# Exploring antibody side-chain swaps against FlgN

The target was the flagellar export chaperone FlgN from a Calditrichota bacterium.

Target sequence: MPQPHGLLHLLEQRVQLQEDLKSSLSKQQSLLVNNQMTEINEVVGEQLAILETIQEYENAWQQLLLSKFSPEELAMRPLPVTERFSLSETESMQAKRLQDQLKTILKVVAELRETNQLLMNRSLSFIRGLFRSIVDTADSGAVYRKDQKSKAANVLIDRTL

Starting antibody Fv, with heavy (HC) and light (LC) chains each numbered sequentially: VH: EVQLQQSGPELVKPGASVKISCKASGYTFTDYLMNWVKQSPEKSLEWIGEMFIEYQSITYNQNFKAKATLTVDQSSSTAYMQLKSLTSEDSAVYYCARRELRIRSLIDRALDVWGTGTTVTVSS VL: DIQMTQSPASLSASVGATVTITCRTSENIFNLVAWYQQRQGKSPQLLVYAANNLADGVPSRFSGSGSGTQYSLKINSLQSEDVARYYCQHKFNQTWTFGGGTQLEIK

Predicted complex (target, then binder):
């Protein structure tokens, strides 16, 4: 039988996807700084694919939380994740490390996104909304620590989390 | 060899339900997502929904939320789709089709292997 | 929602000819288009992904091209086994969208 993986595996993938997004944004920044615009279409396509994959994992994350918490409980802060998922001490420490990694990488991603928007002409404005939604979803690790109004349909996104 | 073997043809009455199976072989089942696609008699293709196999997370086409239910049995590497409240408009060939999601590649924006197809005929 | 309009709906060509099937989208899809071949009575098979990448095992006489809102599938040196229905496809916002298809026949 495979382990019950939901929480730790999803957190690991959520971190890895933000690292991939960071790498893509760094590549885009280099292209913008060096005026290498011939590759921009491929970079945008890459970012769209990463952002949609992030959304798919955020949907899986939301469904995992709904398997253990009611929608009313998900609005509460903090969520008792260790107790509800019956995490061992080791698993709880690993979950916290992954959440801290996620918070750190999200800040770097947000800074890169902001810088790239300043460097870039407005042709990429339609992607801006996708970045905001996905990055805020990953910061919903704050759903575990902060009250969150019913944002289940928005993959538990809450900027105040 | 990668294969998605689907269950055989179904002839059913209006109002009934049918459950179509899709048995995967030749690859690690949980490394992929499973999609379902309807092909009408007019040969149009319409996406029904996707199961993220590892986490059993489901995304439905809004038009099929009331019609289709996706499930999976990981131990037998088999995906299922149940169609309920069948009408003549549900007569079609139904395909399962997989998508890779292991560490981004742009092939993951496509369906790389399709099942054998299941013809559902709803008789009046 | 992104609409995909495929043309022509059908075409006939001789063995050895070159044919082109076109897919137009309502918005820029940044090369995130795939093409499928479905022979009569068979399942669809992936030919091209990301506009211009051939899937494994696909003969080199098939090629994809395009950018922005217009993409094409080209078949060089058409062979009798290429009689099939062809579809373009795009995935955006967790939704899969297919073109209406093109029926290719040999005259």

All structures and binding outcomes here are computer predictions, not measurements.

## LC glutamine 94 to tyrosine

LC Gln94 hydrogen-bonded to the target's Asn59. With tyrosine there, predicted binding was essentially unchanged. The ring lay against FlgN's Gln55 and Glu56, the Asn59 bond survived, and the backbone bonded to Glu52. These extra contacts brought no clear benefit, so the starting design remained the template.

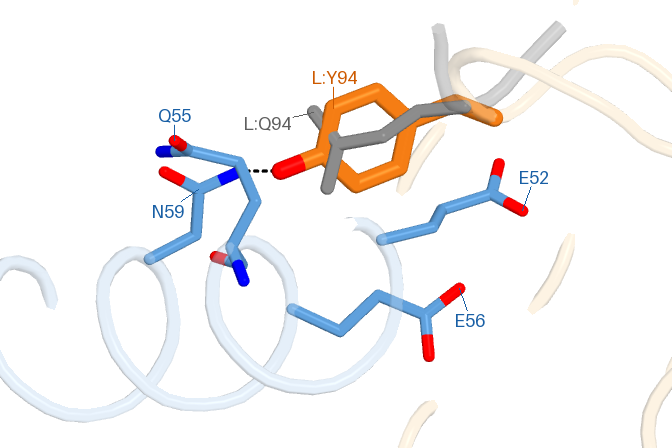
LC glutamine 94 to tyrosine near Glu52, Gln55, Glu56 and Asn59, with the old side chain gray, the new orange and target residues blue. These views use one predicted model apiece and draw its polar contacts as dashes; the discussion ignores those that don't recur across predictions.

## HC arginine 109 to glutamine, LC phenylalanine 92 to glutamine

HC Arg109 rested on the target's Ala49, formed a salt bridge with Glu52 and hydrogen-bonded to Thr53. LC Phe92 only grazed Leu48 and Glu52. Predicted affinity increased, and this variant became the template.

HC Gln109 kept just the Ala49 contact and LC Gln92 brushed Glu52, while LC Gln94 gained hydrogen bonds to that glutamate. Neighbors may have compensated for the lost salt bridge, though neither swap can be credited alone.

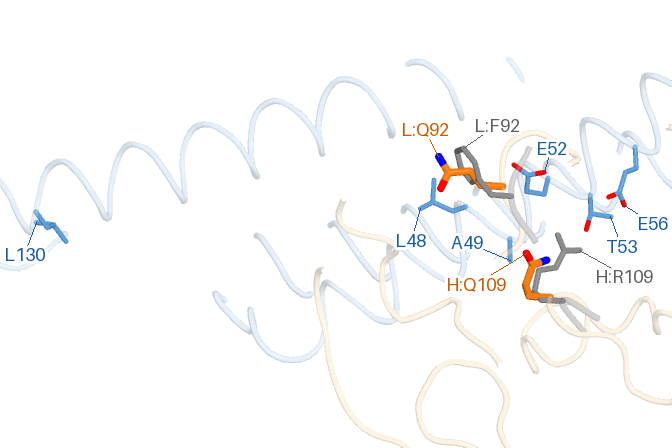
HC arginine 109 to glutamine and LC phenylalanine 92 to glutamine near Leu48, Ala49, Glu52 and Thr53.

## HC phenylalanine 52 to glutamine, HC isoleucine 103 to alanine

HC Phe52 sat against FlgN's Glu56 and Tyr57, and HC Ile103 against Leu17, Ile50 and Thr53. The variant had weaker predicted binding. Gln52 only skimmed the surface and Ala103 lost steady contact. Giving up hydrophobic packing at either site probably outweighed a new salt bridge from HC Arg102 to the target's Asp20.

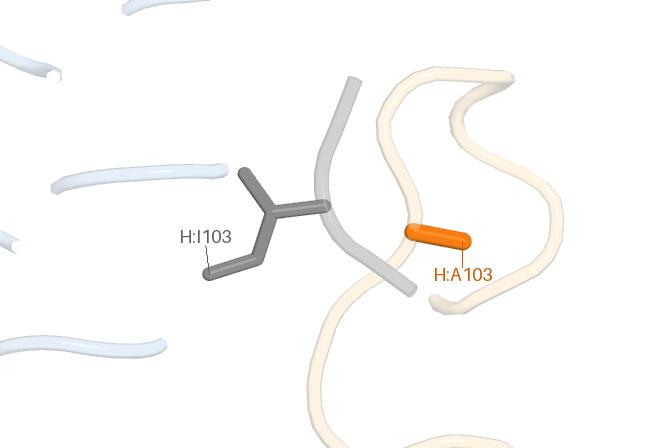
HC isoleucine 103 to alanine, with the template overlaid on the variant's pose and no target residue close enough to draw.

## LC asparagine 93 to glycine

LC Asn93 bonded to the target's Glu52 through its backbone. Glycine lowered predicted affinity. That bond persisted, but neighboring LC Gln94 lost its hydrogen bonds to Glu52, suggesting that flexible glycine loosened the loop.

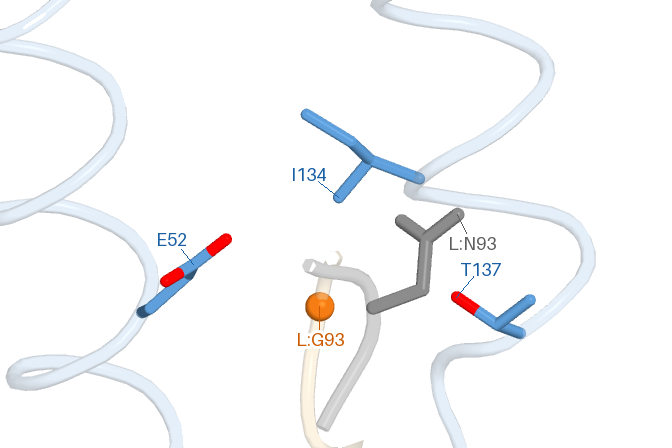
LC asparagine 93 to glycine near Glu52, Ile134 and Thr137, with the template overlaid on the variant's pose.

## HC arginine 99 to tyrosine, HC arginine 104 to asparagine

HC Arg99 formed a salt bridge with FlgN's Glu56. HC Arg104 formed another with Glu46 and hydrogen-bonded to the Asp20 backbone. Predicted binding was far weaker, and no reliable complex emerged. Both swaps removed positive charge facing an acidic surface, so either could have been responsible.

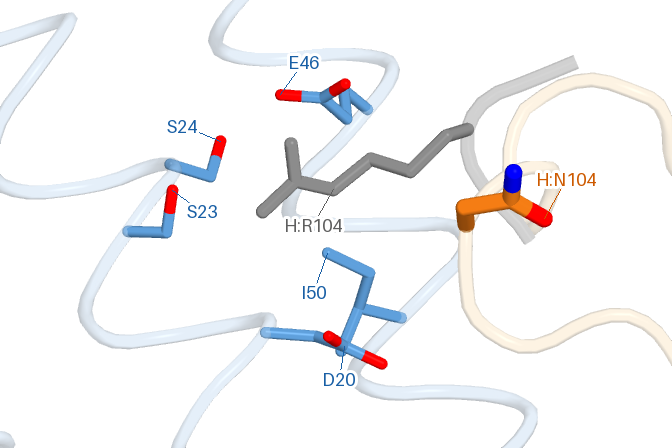
HC arginine 104 to asparagine, overlaid on the template's pose near Asp20, Glu46 and Ile50.

## HC arginine 104 to asparagine

This variant changed only HC Arg104, the partner of the target's Asp20 and Glu46. Predicted affinity fell sharply, and the antibody could not be placed with confidence. This swap therefore sufficed for a large loss, probably because asparagine lacks arginine's reach and charge. The effect of replacing HC Arg99 remained unknown.

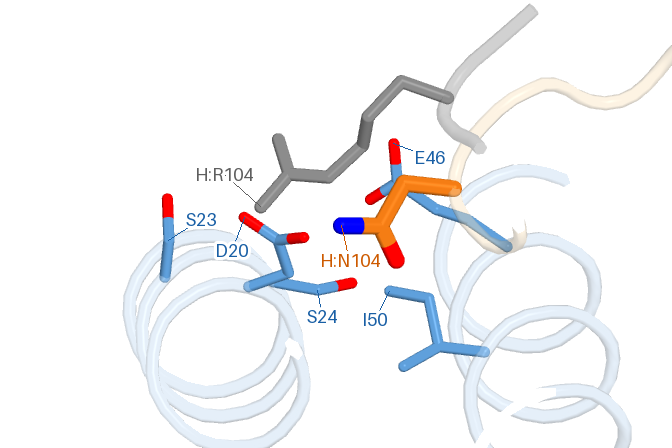
HC arginine 104 to asparagine, overlaid on the template's pose near Asp20, Ser23, Ser24 and Glu46.

## HC serine 57 to histidine, LC phenylalanine 30 to tyrosine

HC Ser57 touched FlgN's Ala60, while LC Phe30 lay across Asn41, Val44 and Leu48. Together the swaps made predicted binding much weaker and left the pose uncertain. Both added bulk at the interface, but the contacts did not explain a loss this large.

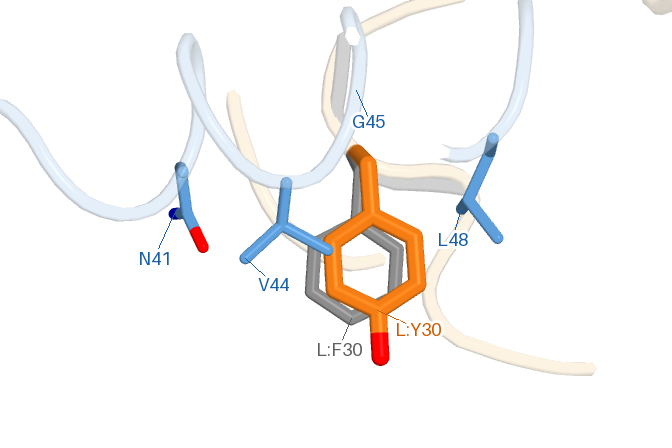
LC phenylalanine 30 to tyrosine, overlaid on the template's pose near Asn41, Val44, Gly45 and Leu48.

## HC serine 57 to glycine, HC leucine 106 to aspartate

HC Ser57 rested on the target's Ala60, and HC Leu106 lightly touched Glu46 and Ala49. Predicted affinity was far lower, with no dependable pose. An aspartate near Glu46 may have been repelled, or glycine may have relaxed its loop; the pairing left this open.

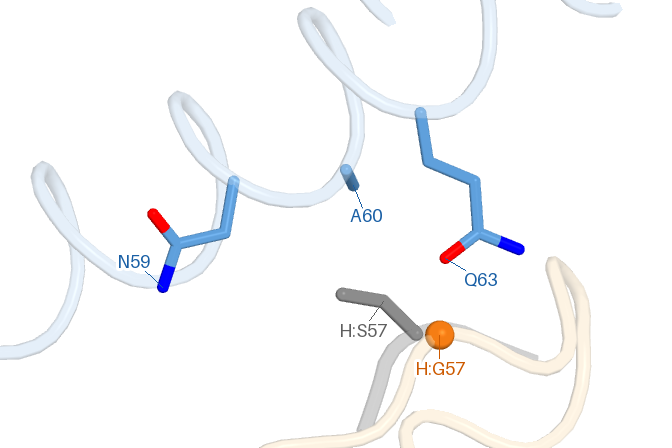
HC serine 57 to glycine, overlaid on the template's pose near Asn59, Ala60 and Gln63.

## LC asparagine 28 to glycine

LC Asn28 made only a glancing contact with FlgN's Asn41. Predicted binding weakened after the swap, and glycine had no lasting contact. So faint an interaction hardly explained the result; added flexibility in the loop carrying LC Phe30 was one possibility.

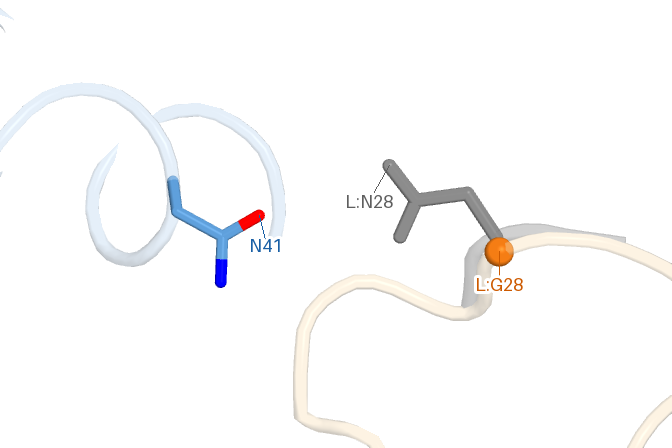
LC asparagine 28 to glycine beside Asn41.

## HC arginine 104 to valine, LC glutamine 94 to arginine

HC Arg104 engaged the target's Asp20 and Glu46, while LC Gln94 hydrogen-bonded to Glu52 and Asn59 and leaned on Gln55. A steep decrease in predicted affinity followed, and no convincing complex formed. Losing Arg104 was the likely cause, given the asparagine result, although LC Arg94 might have contributed.

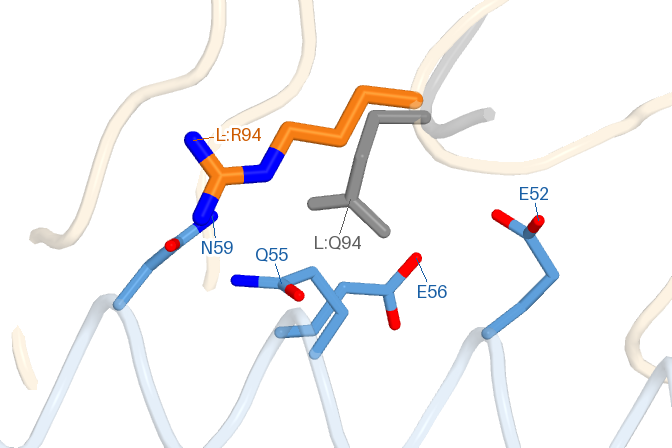
LC glutamine 94 to arginine, overlaid on the template's pose near Glu52, Gln55, Glu56 and Asn59.

## HC aspartate 108 to threonine

HC Asp108 just reached FlgN's Thr53. Threonine gave stronger predicted binding, and this variant became the template.

Thr108 touched Thr53 just as lightly. Elsewhere, HC Leu33 settled against the target's Glu56, and HC Ser57 shifted from Ala60 toward Gln63. Removing a negative charge near an acidic surface plausibly helped, even without a new bond at the swapped position.

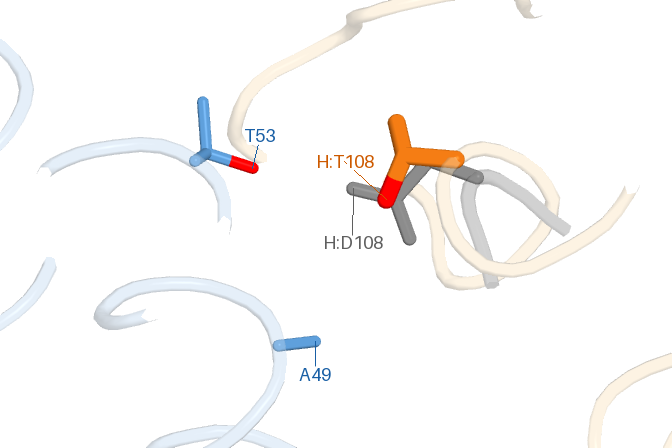
HC aspartate 108 to threonine near Ala49 and Thr53.

## HC glutamate 100 to proline, LC phenylalanine 30 to tyrosine

HC Glu100 had no consistent target contact, and LC Phe30 covered FlgN's Asn41, Val44 and Leu48. Predicted affinity held about level, so the template stayed. Pro100 also made no steady contact, and Tyr30 covered the same patch, which apparently accepted either aromatic ring on this template.

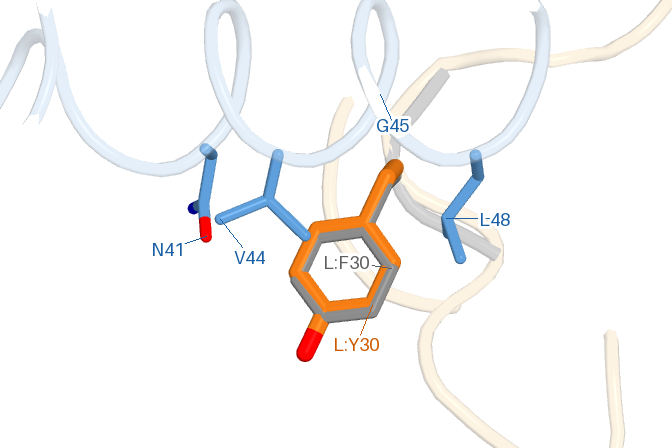
LC phenylalanine 30 to tyrosine near Asn41, Val44, Gly45 and Leu48.

## HC arginine 102 to isoleucine

HC Arg102 made no persistent contact with the target. With isoleucine, predicted binding was far weaker and the pose became unreliable. Direct contacts offered no explanation. The arginine may have shaped its loop or supplied longer-range attraction to acidic residues such as FlgN's Asp20, which it had reached in an earlier variant.

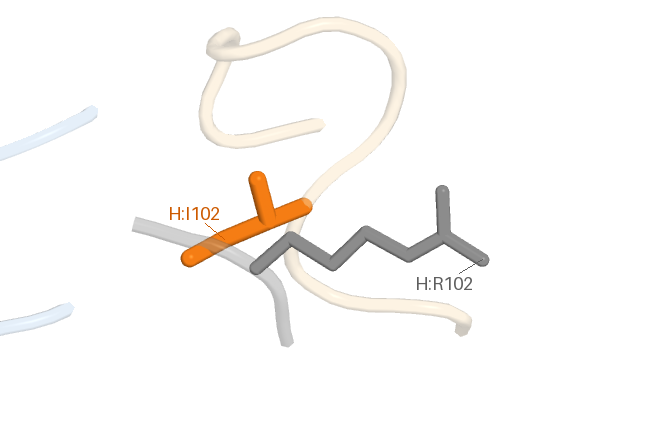
HC arginine 102 to isoleucine, overlaid on the template's pose, with no target residue close enough to draw.

## HC serine 57 to histidine

HC Ser57 now lay against the target's Asn59 and Gln63. Histidine left predicted affinity much the same and was not kept. It touched the same residues, while the HC Tyr55 backbone gained a hydrogen bond to Gln63. The earlier loss with His57 and LC Tyr30 may thus have reflected their combination or the older template.

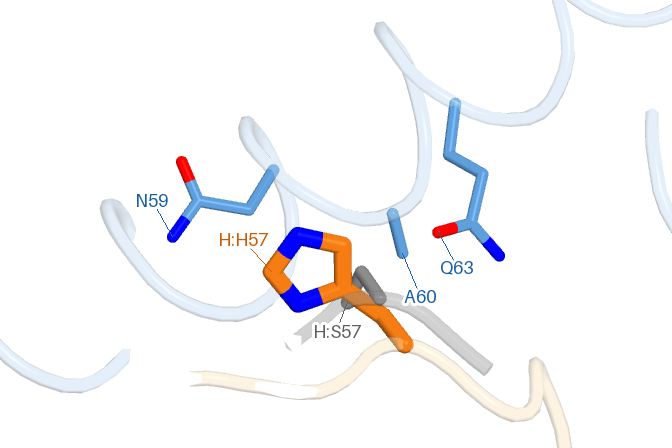
HC serine 57 to histidine near Asn59, Ala60 and Gln63.

## HC glutamate 54 to leucine

HC Glu54 brushed FlgN's His9. Predicted binding was about as strong with leucine, and the template was retained. Leu54 was equally peripheral, though its neighbors adjusted and HC Tyr55 met the target's Tyr57. Removing this negative charge may have mattered little because it faced no acidic partner.

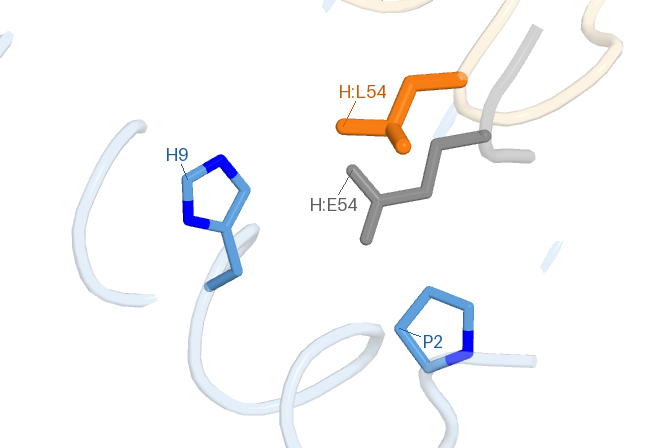
HC glutamate 54 to leucine near Pro2 and His9.

## HC serine 57 to histidine, HC arginine 102 to isoleucine

HC Ser57 contacted the target's Asn59 and Gln63, whereas HC Arg102 had no regular partner. Predicted affinity decreased greatly, with no trustworthy pose. The single swaps pointed to Ile102 as the cause, since it had produced a similar drop alone and His57 had been neutral.

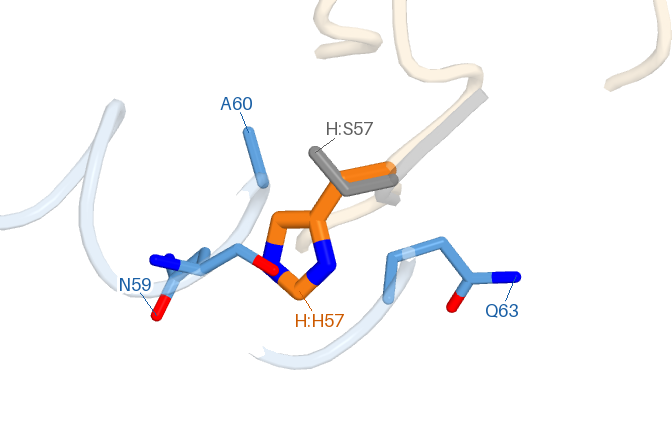
HC serine 57 to histidine, overlaid on the template's pose near Asn59, Ala60 and Gln63.

## The resulting design and what FlgN wants

The best design carried HC aspartate 108 to threonine, HC arginine 109 to glutamine and LC phenylalanine 92 to glutamine. Its predicted binding was far stronger than the starting design's, with moderate confidence in the interface.

Final sequence: VH: EVQLQQSGPELVKPGASVKISCKASGYTFTDYLMNWVKQSPEKSLEWIGEMFIEYQSITYNQNFKAKATLTVDQSSSTAYMQLKSLTSEDSAVYYCARRELRIRSLITQALDVWGTGTTVTVSS VL: DIQMTQSPASLSASVGATVTITCRTSENIFNLVAWYQQRQGKSPQLLVYAANNLADGVPSRFSGSGSGTQYSLKINSLQSEDVARYYCQHKQNQTWTFGGGTQLEIK

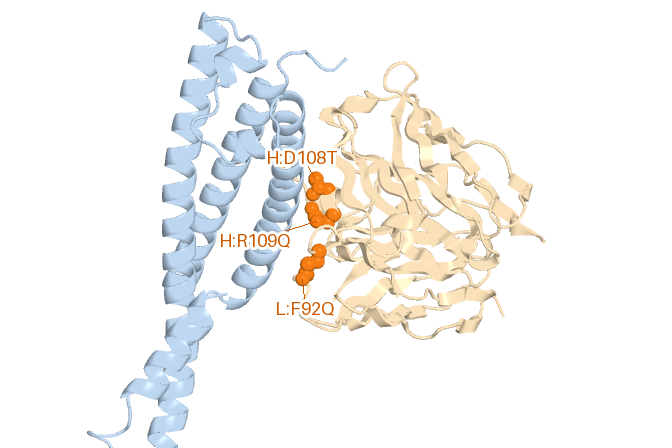
The final complex, with the target pale blue, the binder pale orange and side chains that differ from the start as orange spheres.

The predictions favored well-placed positive charge against this acidic, helical surface. HC Arg104 ended up paired with FlgN's Asp20, HC Arg99 with Glu56, and LC Lys91 with Glu52 and Glu56. The evidence was clearest for keeping HC Arg104 and, despite its lack of steady contact, HC Arg102. HC positions 108 and 109 did well with neutral polar residues, so not every salt bridge was needed.

Around those charges, the modelled interface relied on hydrophobic side chains: HC Phe52 and Leu101 on the target's Tyr57, HC Tyr55 on Leu10, HC Ile103 on Leu17, and an aromatic at LC position 30 on Val44 and Leu48. LC Asn93 and Gln94 supplied hydrogen bonds to Glu52, with Gln94 also reaching Asn59.

The predictions argued against glycine at LC positions 28 and 93, trimming HC Phe52 and Ile103 together, and placing negative charge near the target's acidic patch. Above all, they favored leaving the arginines at HC positions 102 and 104 in place.